# Nanobody variants against Brachyspira bacteriohemerythrin

The target is bacteriohemerythrin from Brachyspira: MDWSESYNTNNEHIDEQHKKLLNFINDIYSAIYEEDEDRVKNVFNMTLDYTKYHFADEEKLQKENADRYKKIKEHFEQHRSFENLVSKKISELNTSNNWKNTALDMANILSKWLIQHIGVWDKEFVKIAGI

The starting nanobody, numbered sequentially like the target: EVQLVESGGGLVQAGGSLRLSCAASGSISSNNIMRWYRQAPGKQRELVASIIGDVYKVYVDSVKGRFTISRDNAENTLYLQMNSLKPEDTAVYYCWDEDLKTGSKKYWGQGTQVTVSS

Here is the predicted structure of the unmutated complex.
């Protein structure tokens, strides 16, 4: 996946973190292409760790702008739902008899979620907060 | 099961463009890897491009920047956009699909001829 200008929130800090997430997702696809099961599992775990870091940092910014941004509760729920989904999928991957199919399904979910979340939630937050 | 039919091949002058299509029939897996291969006269079949998860693309060095692989899941069609064509691109081009849900069952198309004149 290539970075697109349509993904820009126009907050440099947030955009840098989104680019790192996209790079983790690309590493998952690359590992699937190389048929490297151990690498796939390791990159998924690193992706979850970075996702939690990114969400915590973004949520701090949202709390600091609560006077302007009124969708904080719903936005946090999106983040928790995604973290739980990724954690569950990692557990499924570790027990899967068909790791390549499971890994590709997970990678597709992550890539679609990231783009939709940026477009619907993060761009709106940055615009409303003026950050 | 899955049948793959390529189209869009033909004769083109060097520097020209062609767009190959590969129409898939039957039960295409939502979790698959698709590729284009080519075979020039007297040579072995070689990989040209792969697409993984609709968005992750891999190319051989000789076609990077000139060829673009893409797919349309609604139409069950794989594409190869070929620009800045060279005589050495002359080959039969084959569509290929790997169904990950069935333990990596693989399917080949019949091929389409591309001829690039100097």
């Amino acid at each position: 996946m290539d970075w697109s200008e349509s993904y820009n929130t126009n907050n440099e800090h947030i955009d840098e973190q989104h680019k790192k997430l996209l790079n983790f997702i690309n590493d998952i696809y690359s590992a699937i292409y190389e048929e490297d099961e151990d690498r796939v599992k390791n990159v998924f775990n690193m992706t979850l760790d970075y996702t939690k870091y990114h969400f915590a940092d973004e949520e701090k910014l949202q709390k600091e702008n609560a006077d302007r941004y009124k969708k904080i509760k719903e936005h946090f729920e999106q983040h928790r739902s995604f973290e739980n989904l990724v954690s569950k999928k990692i557990s499924e991957l570790n027990t899967s008899n068909n790791w390549k199919n499971t890994a590709l399904d997970m990678a597709n979910i992550l890539s679609k979620w990231l783009i939709q979340h940026i477009g619907v939630w993060d761009k709106e937050f940055v615009k409303i907060a003026g950050i | 099961e899955v049948q793959l039919v390529e189209s869009g091949g033909g004769l083109v002058q060097a520097g020209g463009s062609l767009r190959l299509s590969c129409a898939a029939s039957g039960s295409i897996s939502s979790n698959n890897i698709m590729r284009w291969y080519r075979q020039a006269p007297g040579k072995q079949r070689e990989l040209v491009a792969s697409i993984i998860g609709d968005v992750y693309k891999v190319y051989v060095d000789s076609v990077k920047g000139r060829f673009t692989i893409s797919r349309d899941n609604a139409e069950n069609t794989l594409y190869l956009q070929m620009n800045s064509l060279k005589p050495e691109d002359t080959a039969v081009y084959y569509c290929w699909d790997e169904d990950l849900k069935t333990g990596s069952k693989k399917y080949w198309g019949q091929g389409t001829q591309v001829t690039v004149s100097s």

Every structure and binding outcome described here is computed rather than measured.

## CDR2 and its neighbouring loops

What does p.Ile52Asn + p.Gly53Leu + p.Val55Asp do to the starting design? It ranks far lower, with no reliable pose. Originally, Ile52 rests on target Tyr33, Val55 meets target Met1 and Tyr29, and Gly53 grazes the surface. Polar groups may suit these hydrophobic contacts poorly, or leucine may crowd the loop.

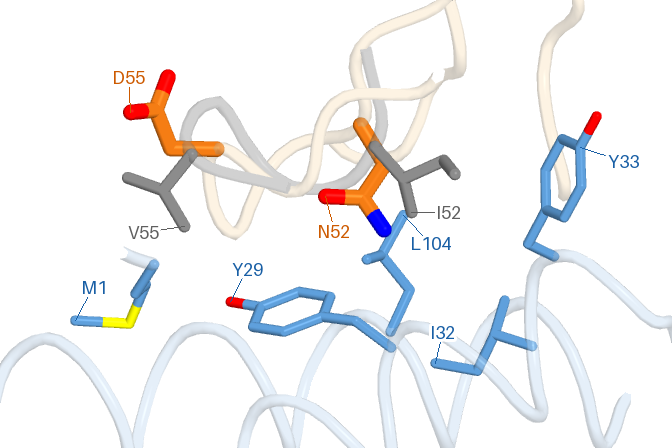
Binder p.Ile52Asn + p.Val55Asp overlaid on the earlier pose near target Met1, Tyr29 and Tyr33, with old side chains gray, new ones orange and target residues blue. Dashes in these pictures mark polar contacts in a single prediction; the text counts only contacts that most of the models share.

How does p.Asn32Pro + p.Tyr56Phe + p.Leu100Val fare? It is a much poorer predicted binder, and its placement is uncertain. Asn32 hardly touches the target, but Tyr56 normally lies against target Asn26, Tyr29 and Ser30, and Leu100 against target Lys100, Asn101 and Leu104. Any of the three mutations could be responsible.

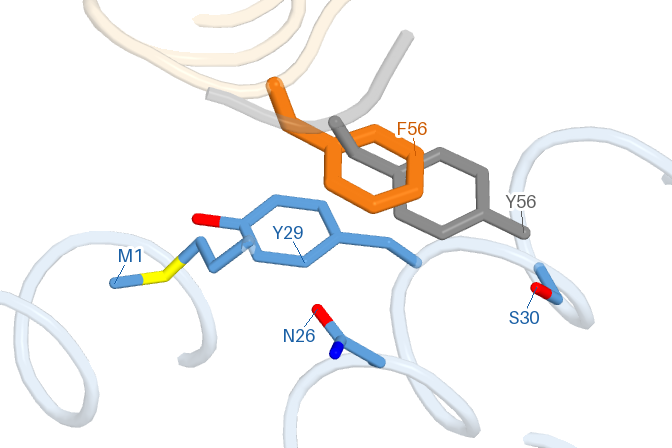
Binder p.Tyr56Phe beside target Asn26, Tyr29 and Ser30.

What follows from p.Asn31Arg + p.Gly53Val + p.Val58Trp? The predicted effect is strongly negative, leaving no trustworthy pose. The original Asn31 hydrogen-bonds to target Asn101, and Val58 touches target Tyr33. All three replacements are larger, so crowding is plausible.

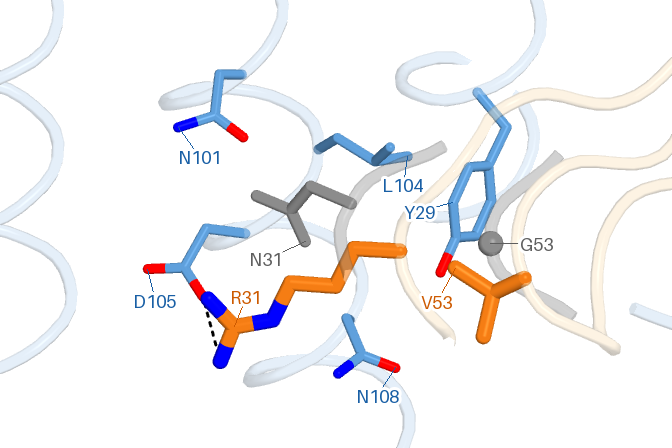
Binder p.Asn31Arg + p.Gly53Val near target Tyr29, Asn101 and Asp105.

And p.Gly53Glu + p.Tyr56Thr + p.Val58Met? This ranks far below the start, without a dependable pose. Threonine cannot cover as much surface as the Tyr56 ring, and glutamate puts a charge where there was no side chain, but their effects cannot be separated from methionine's.

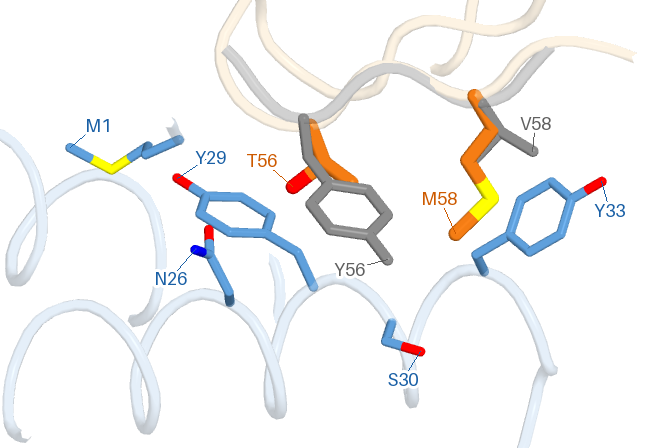
Binder p.Tyr56Thr + p.Val58Met overlaid on the earlier pose near target Asn26, Ser30 and Tyr33.

What happens with p.Arg35Lys + p.Val55Phe? The modelled interaction gets stronger, making this the best design so far. Phe55 keeps valine's contacts with target Met1 and Tyr29, reaches target Ser111, Lys112 and Ile115, and forms a backbone hydrogen bond with Met1. Binder Asp54 gains a salt bridge to target Lys112, and binder Ser50 a hydrogen bond to target Tyr33, while Asn31 loses its bond to the target backbone. Lys35, like arginine, only brushes target Tyr33. The ring plausibly fills spare room, though neither mutation is tested alone.

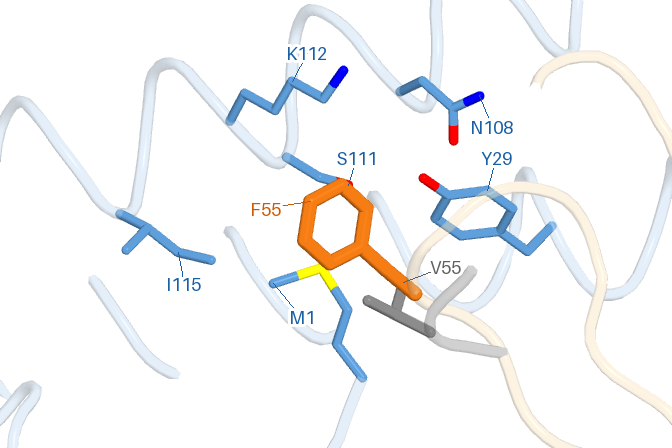
Binder p.Val55Phe among target Met1, Tyr29, Lys112 and Ile115.

With that pair carried forward, how does p.Tyr56Phe + p.Leu100Met compare? It ranks far lower and cannot be placed reliably. Position 56 loses a hydroxyl near the target's polar Asn26 and Ser30, and the branched leucine beside target Leu104 becomes a flexible chain. Either change might matter.

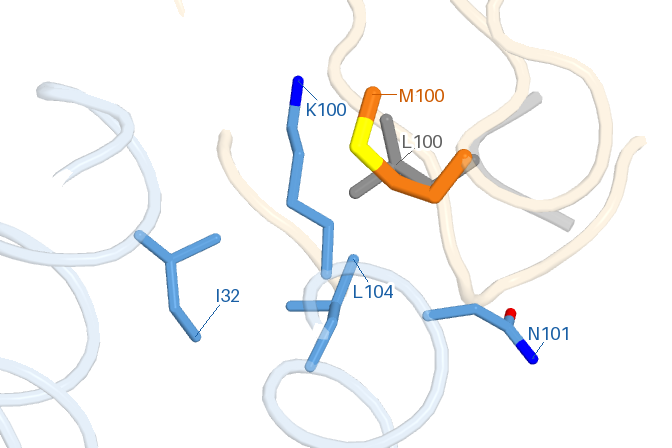
Binder p.Leu100Met near target Lys100, Asn101 and Leu104.

## CDR1 beside target Asn101

What does p.Asn31Val do alone? The modelled interaction gets weaker. Valine touches target Asn101, Leu104 and Asp105 but cannot make asparagine's hydrogen bond to Asn101. Its small nonpolar surface apparently does not repay that loss.

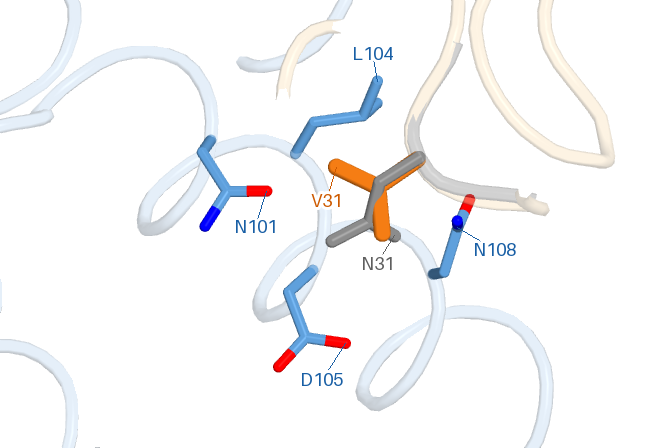
Binder p.Asn31Val against target Asn101, Leu104 and Asp105.

What about p.Asn31Phe? It is a far poorer predicted binder, with no credible pose. The ring also lacks the group that bonds to target Asn101, and may be too bulky for this spot.

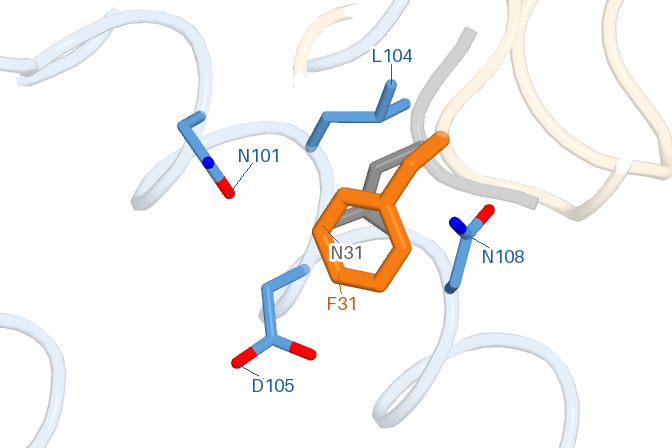
Binder p.Asn31Phe near target Asn101, Leu104 and Asp105.

## Around target Tyr29, Tyr33 and Leu104

How does p.Ile52Trp rank? It stays about level and is not kept. Isoleucine touches target Tyr29 and Tyr33, whereas tryptophan meets target Ile32, Tyr33 and Lys100. Binder Asp54 gains a hydrogen bond to target Asn108, but binder Ser50 loses its bond to Tyr33 and Phe55 leaves Tyr29. Gains and losses seem to cancel.

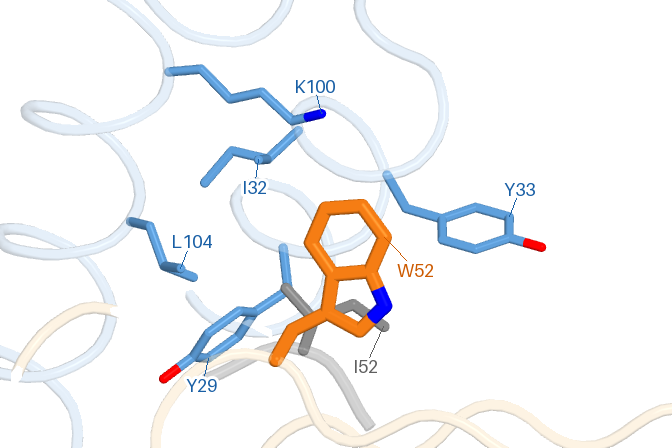
Binder p.Ile52Trp near target Ile32, Tyr33 and Lys100.

What is the result of p.Asn32Ser + p.Phe55Arg? The predicted effect is sharply negative, and the pose becomes uncertain. Asn32 only skims target Leu104, so replacing the well-packed Phe55 with a positive charge near target Lys112 is the likelier, though unproven, cause.

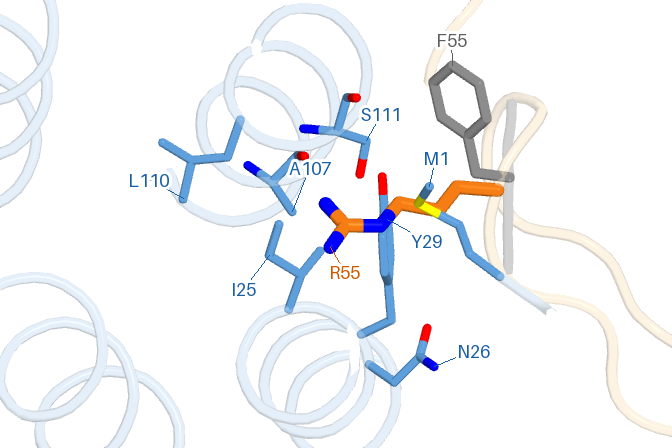
Binder p.Phe55Arg overlaid on the earlier pose near target Met1, Tyr29 and Ser111.

How does p.Leu100Lys behave? It ranks lower. The backbone hydrogen bond to target Asn98 survives, but lysine gives up target Leu104 and sits close to the target's own Lys100. Binder Ser50 also loses target Tyr33. Reduced packing and charge repulsion probably both contribute.

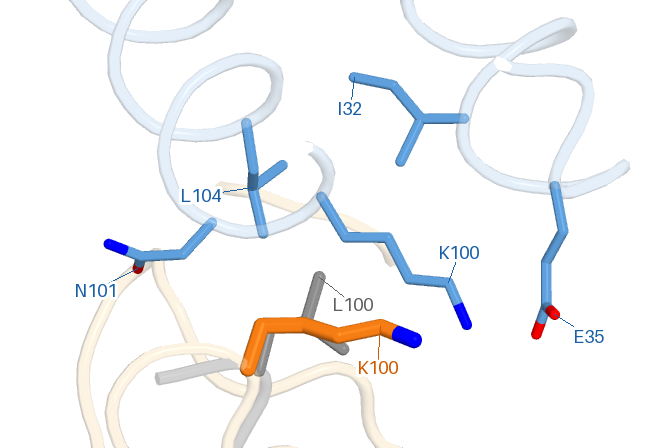
Binder p.Leu100Lys beside target Lys100, Asn101 and Leu104.

What does the hydroxyl of p.Phe55Tyr change? The ranking is essentially unchanged, and Phe55 stays. Tyrosine touches target Asn108 but loses the Tyr29 contact and the backbone bond to Met1, and binder Asp54 loses its salt bridge. The contacts do not explain why this costs so little.

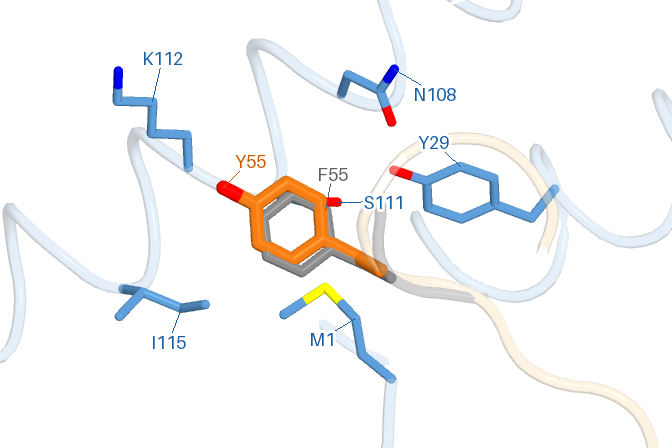
Binder p.Phe55Tyr among target Met1, Asn108, Lys112 and Ile115.

And the combination p.Asn31Ser + p.Phe55Tyr + p.Tyr56Phe? It falls far below the best design so far, with no reliable pose. Tyr55 alone is tolerated here, which casts suspicion on shortening Asn31, the partner of target Asn101, or removing the Tyr56 hydroxyl.

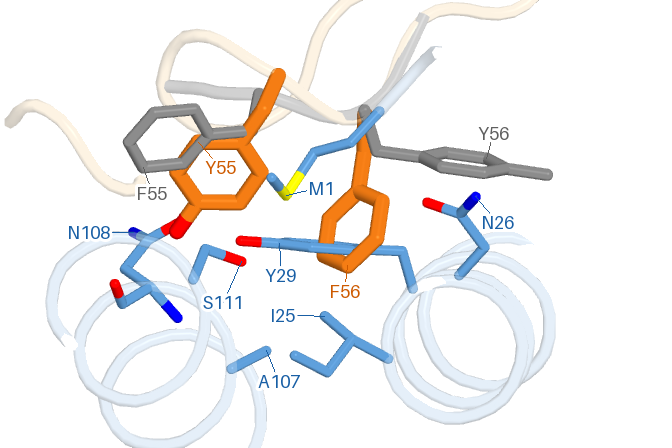
Binder p.Phe55Tyr + p.Tyr56Phe overlaid on the earlier pose near target Met1, Asn26 and Tyr29.

What comes of p.Asn32Ser + p.Leu100Val? This is a poorer predicted binder. Ser32 remains peripheral, while Val100 keeps the backbone bond to target Asn98 but no longer reaches target Leu104. Lysine loses that contact too, suggesting that leucine's shape matters.

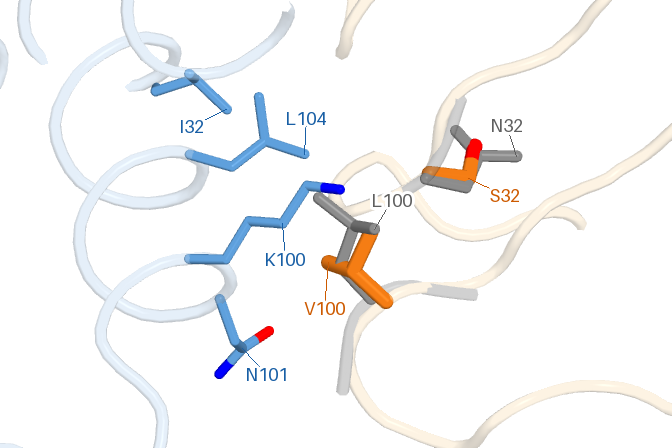
Binder p.Leu100Val + p.Asn32Ser near target Lys100, Asn101 and Leu104.

What is the effect of p.Ile52Val? The predicted effect is positive, and this becomes the best design so far. Valine, one carbon smaller, touches target Tyr29 and Tyr33 just as isoleucine does, so the contacts do not explain the gain.

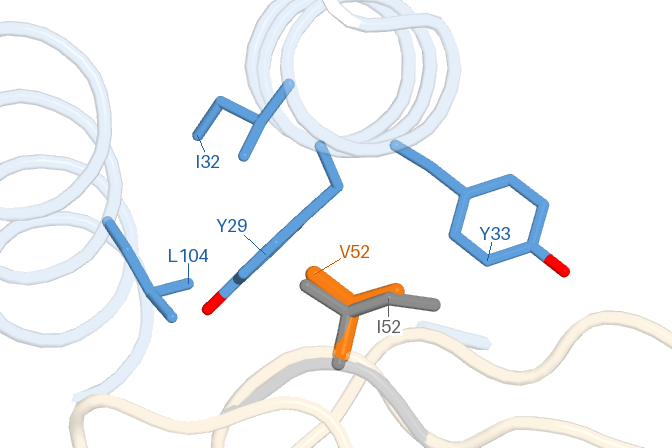
Binder p.Ile52Val against target Tyr29 and Tyr33.

## Across the three loops

Building on Val52, how does p.Asn31Ile + p.Val58Lys + p.Lys101Pro fare? It ranks higher, and all three mutations are carried forward. Ile31 trades the hydrogen bond for packing against target Asn101, Leu104 and Asp105. Lys58 keeps valine's contact with target Tyr33, which binder Lys35 now also presses against. Pro101 largely gives up lysine's contact with target Asn101, and binder Glu98 comes close to the like-charged target Glu35. Valine at 31 meets the same partners yet ranks lower, so isoleucine may fit better, or the gain may come from the other mutations.

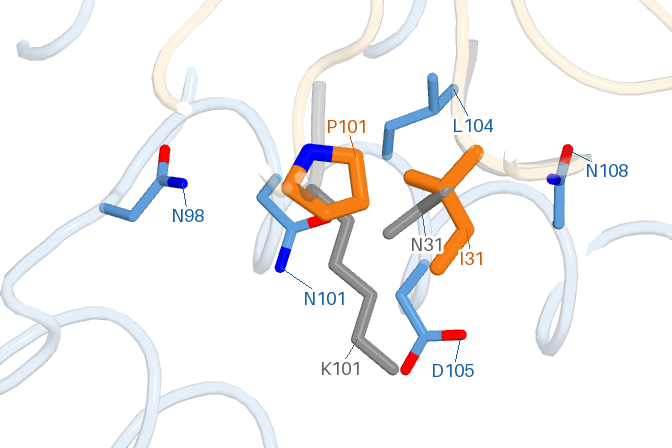
Binder p.Asn31Ile + p.Lys101Pro near target Asn98, Asn101, Leu104 and Asp105.

What does p.Ile33Val + p.Phe55Tyr do here? The modelled interaction gets much weaker. Binder Val33 still touches target Tyr33, but Tyr55 loses target Ile115, and the salt bridge from binder Asp54 to target Lys112 breaks. Tyr55 broke that bridge earlier at no evident cost, so the smaller residue at 33 or the changed background may matter.

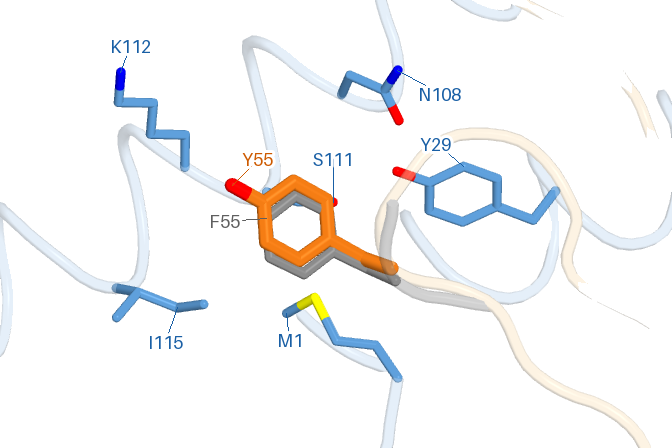
Binder p.Phe55Tyr near target Met1, Lys112 and Ile115.

How does p.Phe55Trp compare? It is a much poorer predicted binder. Tryptophan retains only target Met1 and Tyr29, losing the backbone bond and the contacts along the helix from target Asn108 to Ile115. Binder Asp54 loses its bonds to that helix, although Tyr56 gains one to target Ser30. The double ring seems too large to sit as phenylalanine does.

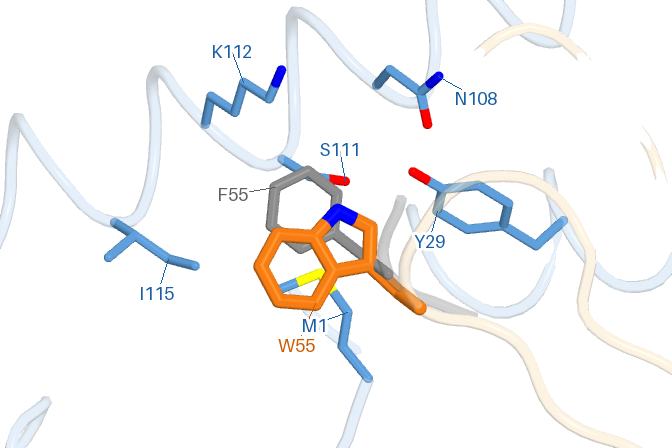
Binder p.Phe55Trp near target Met1, Tyr29 and Lys112.

## The interface as a whole

The overall best carries p.Asn31Ile + p.Arg35Lys + p.Ile52Val + p.Val55Phe + p.Val58Lys + p.Lys101Pro. It ranks far above the start, and its interface is predicted with confidence.

Its sequence is: EVQLVESGGGLVQAGGSLRLSCAASGSISSINIMKWYRQAPGKQRELVASIVGDFYKKYVDSVKGRFTISRDNAENTLYLQMNSLKPEDTAVYYCWDEDLPTGSKKYWGQGTQVTVSS

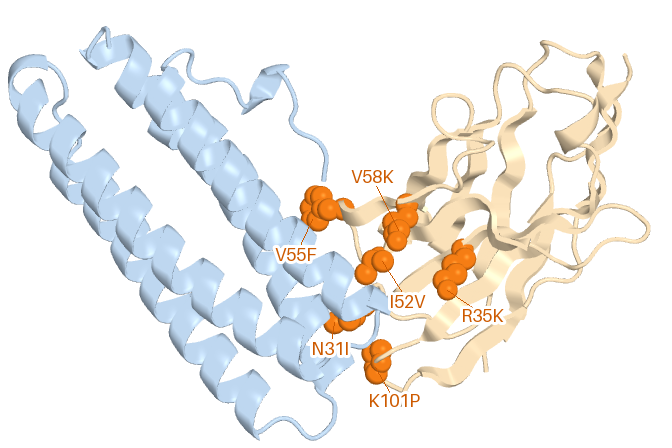
The final complex, with the target pale blue, the binder pale orange and side chains that differ from the start as orange spheres.

The predictions favor phenylalanine at binder position 55, spanning target Met1, Tyr29 and the helix around Lys112, with Asp54 alongside to pair with that lysine. They favor a compact valine at 52 between target Tyr29 and Tyr33, the latter also held by binder Ile33, Lys35, Ser50 and Lys58. In CDR3, they favor a leucine at 100 that reaches target Leu104, while binder Glu98 pairs with target Lys100. Isoleucine at 31 is supported only together with Lys58 and Pro101.

The predictions argue against tryptophan at 55, valine or phenylalanine at 31, lysine at 100 and, less directly, charge at 55. Gly53 and Tyr56 are prudent to keep: every variant that changes either ranks far lower, although neither is ever changed alone.